# Mutating a nanobody against a Leptospira OmpA family protein

The target was an OmpA family protein from Leptospira interrogans.

Target sequence: MFDHNSSELKQEAKLELKRIASVLKKYADREIRISGHTDNSGGEEYNRKLSRERALSVLKELRDEQGLEEKRMSYEGYGKSKPIADNSTIQGRQKNRRVDITIVME

Starting nanobody, numbered sequentially rather than by an antibody scheme: EVQLVESGGGLVQPGRSLTLSCAASGFRVEDYIMGWYRQAPGKQRELVAAIKMGLGVIADSVKGRFTISRDNAKNSIYLQMNSLRPEDTALYYCAAGQDVLLFRFDYWGQGTQVTVSS

All structures and changes in binding described here were predicted by computer, and none was measured.

Round 1. The binder mutation V57->E, in CDR2, was expected to hurt greatly. Valine had rested against target M105, whereas the glutamate variant could not be placed on the target with confidence. A charged carboxylate was probably a poor partner for the nonpolar methionine side chain. The starting design remained the parent sequence.

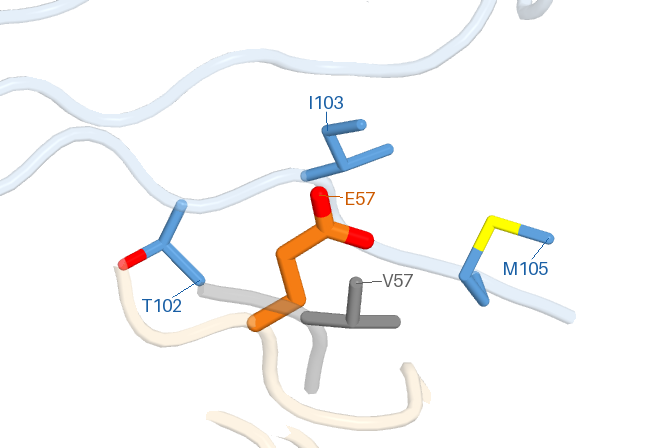
V57->E overlaid on the parent pose, with the old side chain in gray, the new one in orange and target T102, I103 and M105 in blue. Here and below, any dashes link polar atoms that lie close in one sampled model; the text counts only contacts that most of the models share.

Round 2. With I58->R + F103->R, the modelled interface deteriorated sharply. In CDR2, I58 had touched target T102 and V104 and formed backbone hydrogen bonds with target I103 and M105. In CDR3, F103 had lain against target Y27 and M105. No reliable binding arrangement emerged, plausibly because long, charged side chains suited these largely nonpolar surfaces poorly, although either mutation could have been responsible.

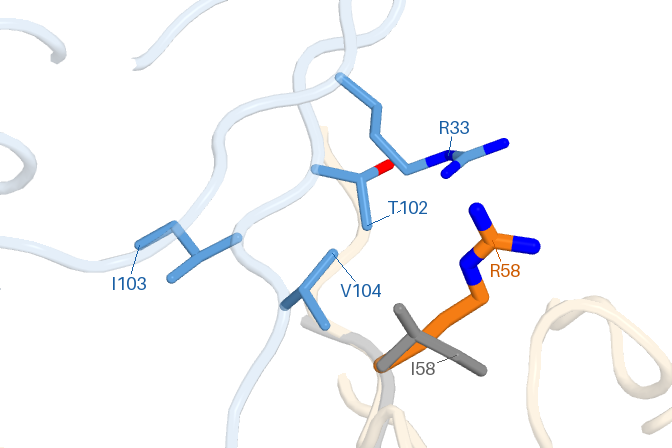
I58->R overlaid on the parent pose, beside target R33, T102, I103 and V104.

Round 3. A59->T + L101->I was expected to hurt severely. Binder A59, in CDR2, had only grazed target M105, while L101, in CDR3, had contacted target V23 and K26 and made a backbone hydrogen bond to target Y27. The variant's position on the target was uncertain. Both new side chains branch next to the backbone, which may have disturbed the fit, but their effects could not be separated.

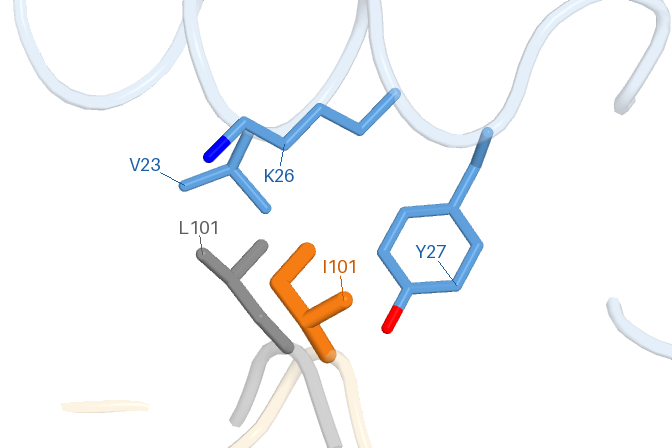
L101->I overlaid on the parent pose, near target V23, K26 and Y27.

Round 4. After L55->A in CDR2, the modelled interface deteriorated greatly. Leucine had nestled among target V23, I101 and I103, a hydrophobic cluster where a helix meets a strand. With alanine, no dependable complex was predicted. Its methyl group was presumably too small to fill that space, and the parent sequence was kept.

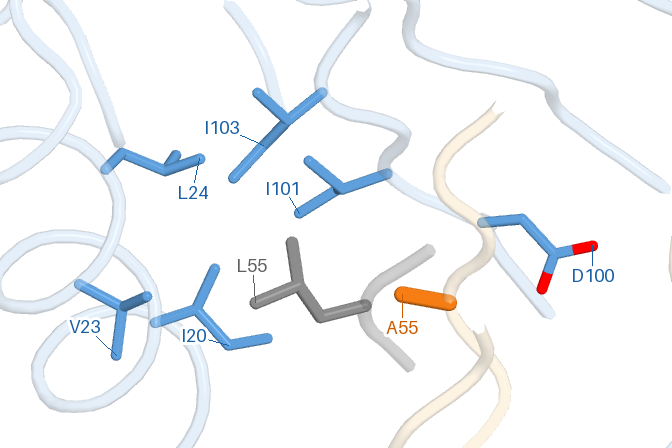
L55->A overlaid on the parent pose, among target I20, V23, L24, I101 and I103.

Round 5. G54->S, in CDR2, was expected to help. Glycine had offered a backbone hydrogen bond to target I101. Serine preserved it and added side-chain and backbone hydrogen bonding to target E16, against which binder M53 now also packed. A small hydroxyl donor complements a carboxylate, which probably explained the gain. This variant became the parent sequence.

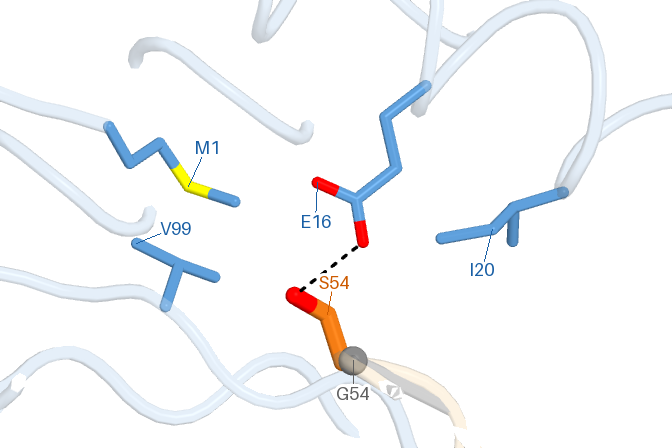
G54->S with target M1, E16, I20 and V99.

Round 6. The CDR3 mutation L102->N improved the modelled interface greatly. Leucine had scarcely reached target Y27, whereas asparagine formed a hydrogen bond with target K26. The likely benefit was the exchange of an underused hydrophobic group for an amide with a polar partner. Elsewhere, binder V57 gained contact with target I103, while binder L55 lost its packing against target I101 and I103. The mutation was carried forward alongside S54.

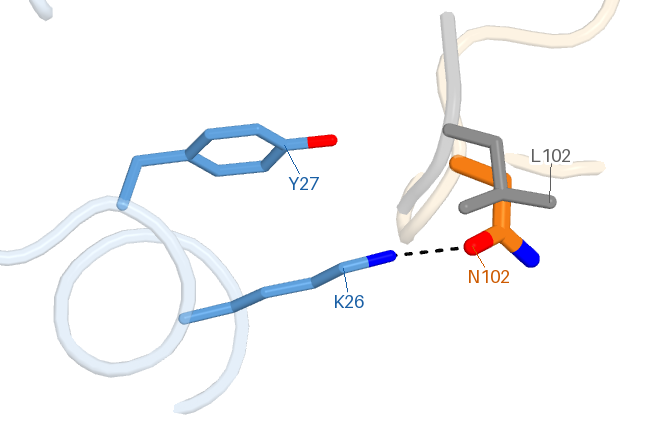
L102->N beside target K26 and Y27.

Round 7. L55->V was expected to hurt badly. In the parent sequence, leucine lay against target I20 and V23; the shorter valine touched target I20 and I103 instead. Binder M53 lost contact with target E16, and binder S54 lost its backbone hydrogen bonds to target E16 and I101. Shortening this side chain apparently unsettled its neighbours, at a cost that a new backbone hydrogen bond between binder V100 and target Y27 did not offset.

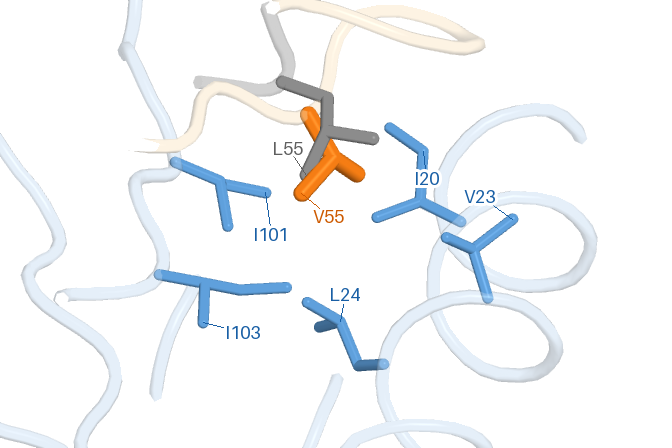
L55->V among target I20, V23, L24, I101 and I103.

Round 8. Under G56->L + N102->D, the modelled interface deteriorated. In CDR2, leucine retained glycine's backbone hydrogen bonds with target I101 and I103 and added packing against target D100 and T102. Aspartate, however, lost asparagine's hydrogen bond and merely brushed target K26 and Y27, forming no salt bridge with the lysine. That loss may have outweighed the added packing, though neither mutation was tested alone. Both were dropped.

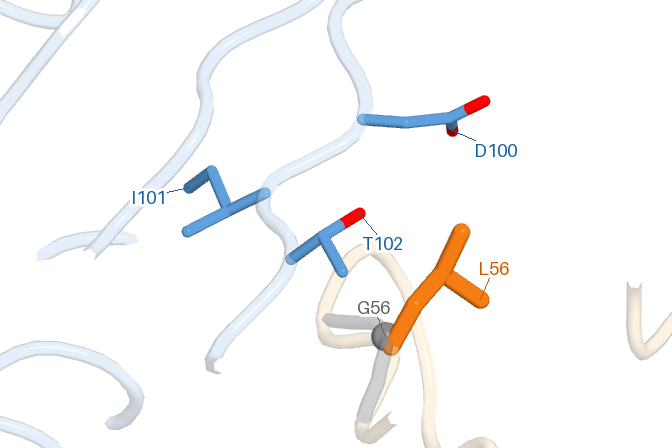
G56->L alongside target D100, I101 and T102.

Round 9. S54->F was expected to hurt. Phenylalanine maintained the backbone hydrogen bond with target I101 and reached target M1, but gave up all of serine's hydrogen bonding to target E16. A nonpolar ring contact seemed inadequate compensation for that polar link, and serine stayed.

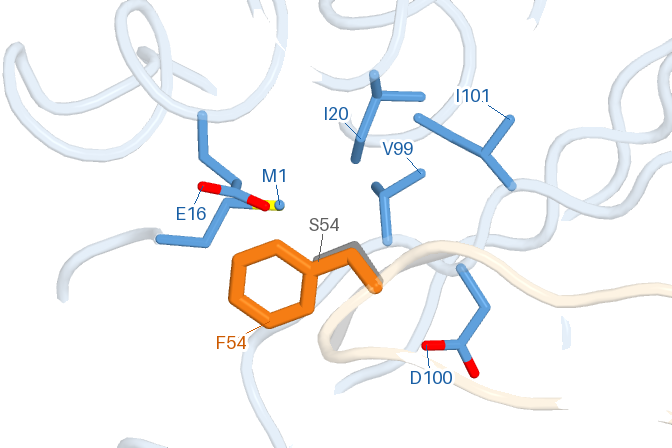
S54->F with target M1, E16, I20, V99, D100 and I101.

Round 10. With M53->W + G56->I, both in CDR2, the modelled interface improved. Methionine had contacted target E16, while the broader tryptophan covered E16, R19 and I20 on the target helix. Isoleucine kept the backbone bonds to target I101 and I103 and laid its side chain against target D100 and T102. Framework D71 gained a salt bridge to target K95, although binder K63 lost its bridge to target E31 and binder I58 left target T102. Wider surface coverage probably accounted for the improvement, with each mutation's share unknown. Both entered the parent sequence.

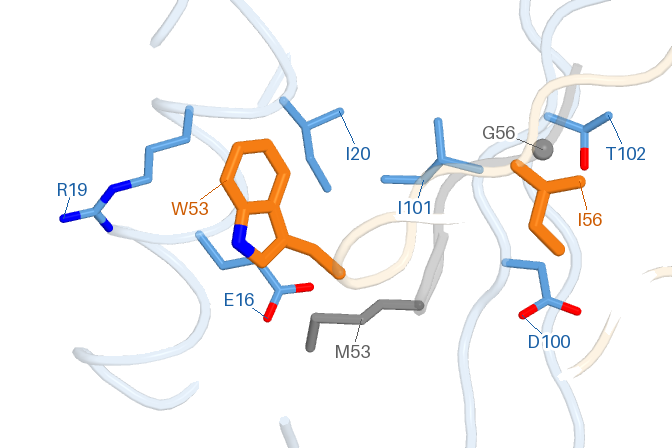
M53->W + G56->I with target E16, R19, I20, D100, I101 and T102.

Round 11. L55->I + I56->M caused a large deterioration in the modelled interface. Binder I55 still touched target I20 and V23 and added I103, and M56 kept its predecessor's partners. Binder I58 and K63 even regained their contacts with target T102 and E31, respectively. However, target E16 lost its packing with binder W53 and its backbone hydrogen bond with binder S54, and binder V57 parted from target I103. The resemblance to round 7 suggested that branching near the backbone at position 55 was disruptive, although methionine may also have contributed.

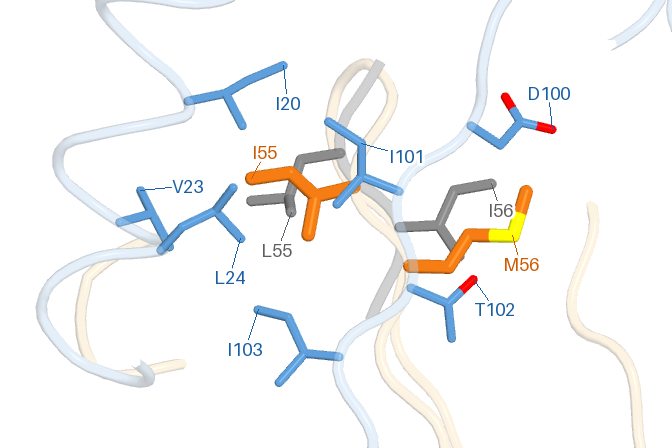
L55->I + I56->M among target I20, V23, L24 and D100 through I103.

Round 12. I56->F + A59->L left the modelled interface about the same. Like isoleucine, phenylalanine lay against target D100 and T102 with the backbone bonds intact. Leucine reached target E106, where alanine had only skimmed target V104 and M105, and binder I58 again touched target T102. The extra contacts brought no evident net benefit, so the parent sequence stood.

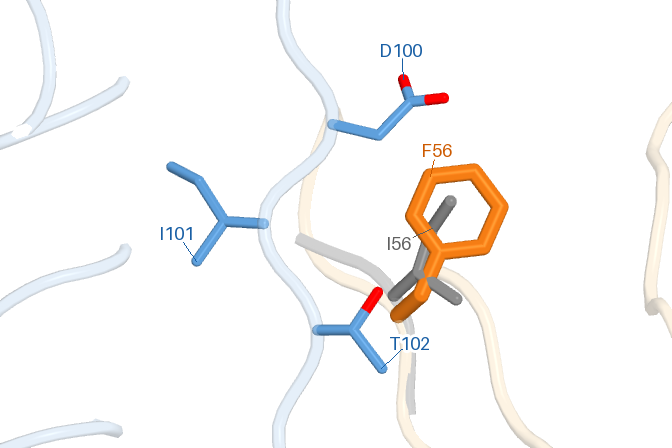
I56->F alongside target D100, I101 and T102.

Round 13. A59->K was expected neither to help nor to hurt appreciably. Lysine, like alanine, made only glancing contact with target V104 and M105, and it approached target E106 without forming a salt bridge. Its charge probably remained in solvent at the rim of the interface. Alanine was retained.

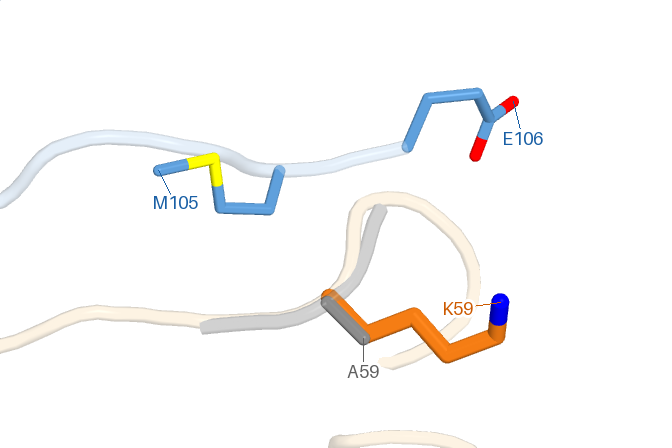
A59->K near target M105 and E106.

Round 14. Following S54->R, the modelled interface was essentially unchanged. Arginine lost serine's side-chain hydrogen bond to target E16 but, unlike phenylalanine, kept the backbone bonds to both E16 and I101. It also touched target M1 and formed a salt bridge with target D100, while coming close to the like charge of target R98. These gains and costs plausibly cancelled, and the mutation was not adopted.

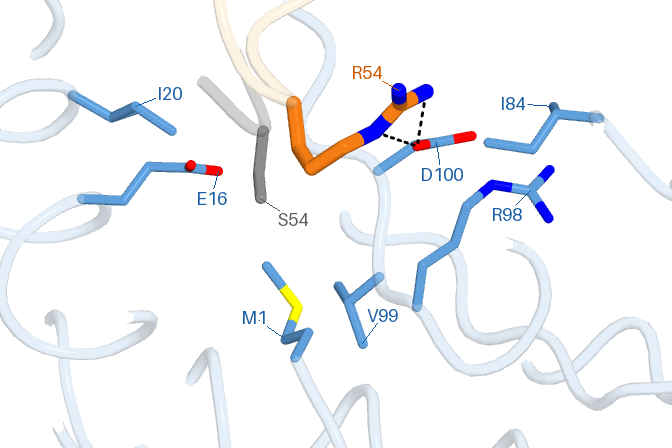
S54->R with target residues including M1, E16, R98 and D100.

Round 15. I58->L was expected to make little difference. Side-chain packing shifted from target V104 to T102, while the backbone hydrogen bonds with target I103 and M105 persisted. Either hydrophobic isomer appeared able to support this backbone pairing. The parent sequence kept isoleucine.

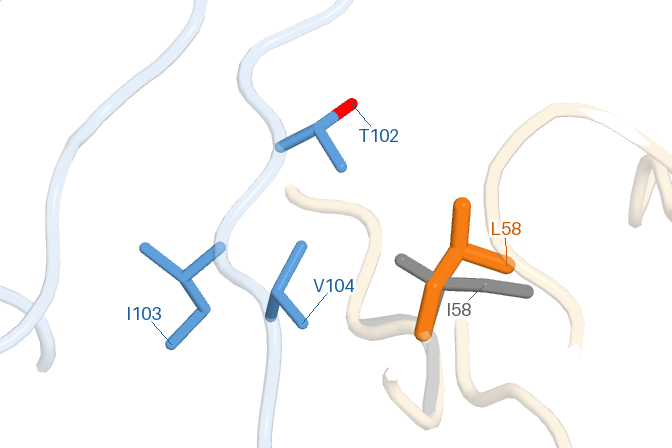
I58->L beside target T102, I103 and V104.

Round 16. With V57->I, the modelled interface held roughly steady. Both side chains sat against target I103 and M105, so the extra carbon found no new partner. Together with round 1, this suggested that nonpolar character mattered more here than a small difference in size. Valine remained.

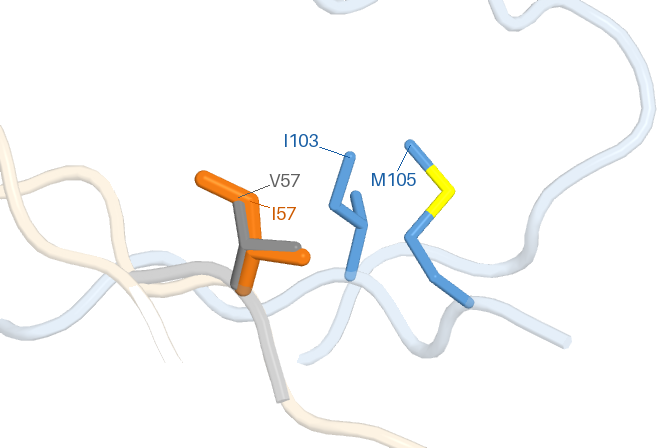
V57->I beside target I103 and M105.

Round 17. L55->Q was expected to hurt greatly. Whereas leucine had engaged target I20 and V23, glutamine found no consistent partner, and the nanobody adopted a different pose. Burying a polar amide in that hydrophobic site was probably unfavorable despite its similar size. The mutation was discarded.

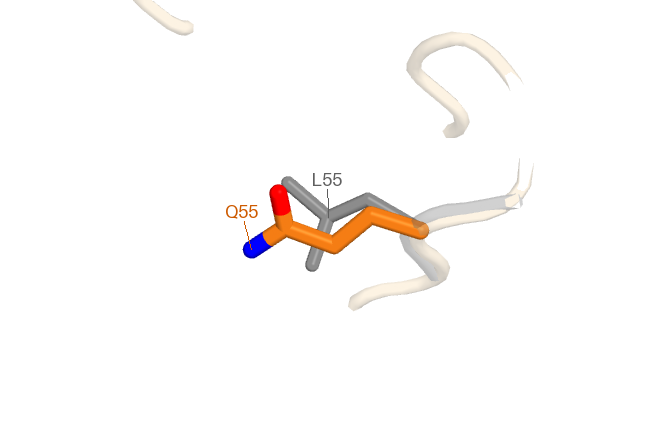
L55->Q, with the parent binder overlaid on the variant's pose and no target residues drawn.

The best design overall was the parent sequence established in round 10, carrying M53->W + G54->S + G56->I + L102->N. Its interface was modelled with confidence and was greatly improved over that of the starting nanobody.

Final sequence: EVQLVESGGGLVQPGRSLTLSCAASGFRVEDYIMGWYRQAPGKQRELVAAIKWSLIVIADSVKGRFTISRDNAKNSIYLQMNSLRPEDTALYYCAAGQDVLNFRFDYWGQGTQVTVSS

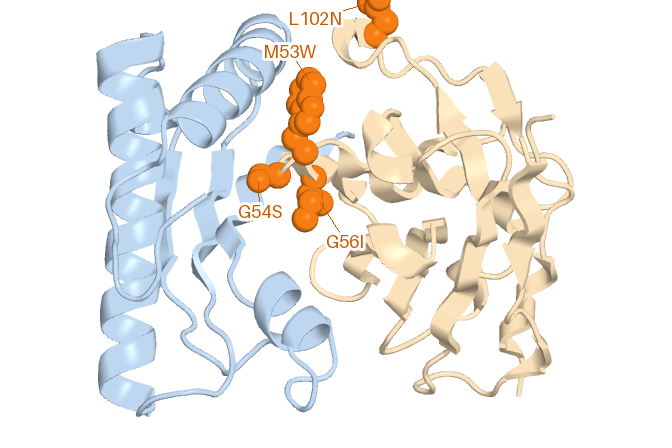
The whole final complex, with the target in pale blue, the binder in pale orange and the side chains that differ from the start as orange spheres.

The predictions favored a binder whose CDR2 paired with a target strand, with binder positions 54, 56 and 58 and framework D60 hydrogen bonding to the backbone of target I101, I103 and M105. Along this segment, position 55 was especially selective. It called for leucine against target I20 and V23, and alanine, valine and glutamine were each strongly disfavored, as was isoleucine in a double mutant. Aliphatic residues suited the nearby binder positions, with valine or isoleucine at 57 and isoleucine or leucine at 58.

Around that core, the predictions preferred a residue at binder position 54 that maintained hydrogen bonding to target E16, whether serine or arginine, and asparagine at 102 to engage target K26. Tryptophan at 53 and isoleucine at 56, favored as a pair, extended the packing over helix and strand. Binder L101 and F103 covered the region around target V23 and Y27, although they were mutated only in combinations. Position 59 offered little to gain. The changes to avoid, on this computed evidence, were shrinking or reshaping binder L55, putting charged or polar groups into the hydrophobic contacts, and giving up the hydrogen bonds to target E16 or K26.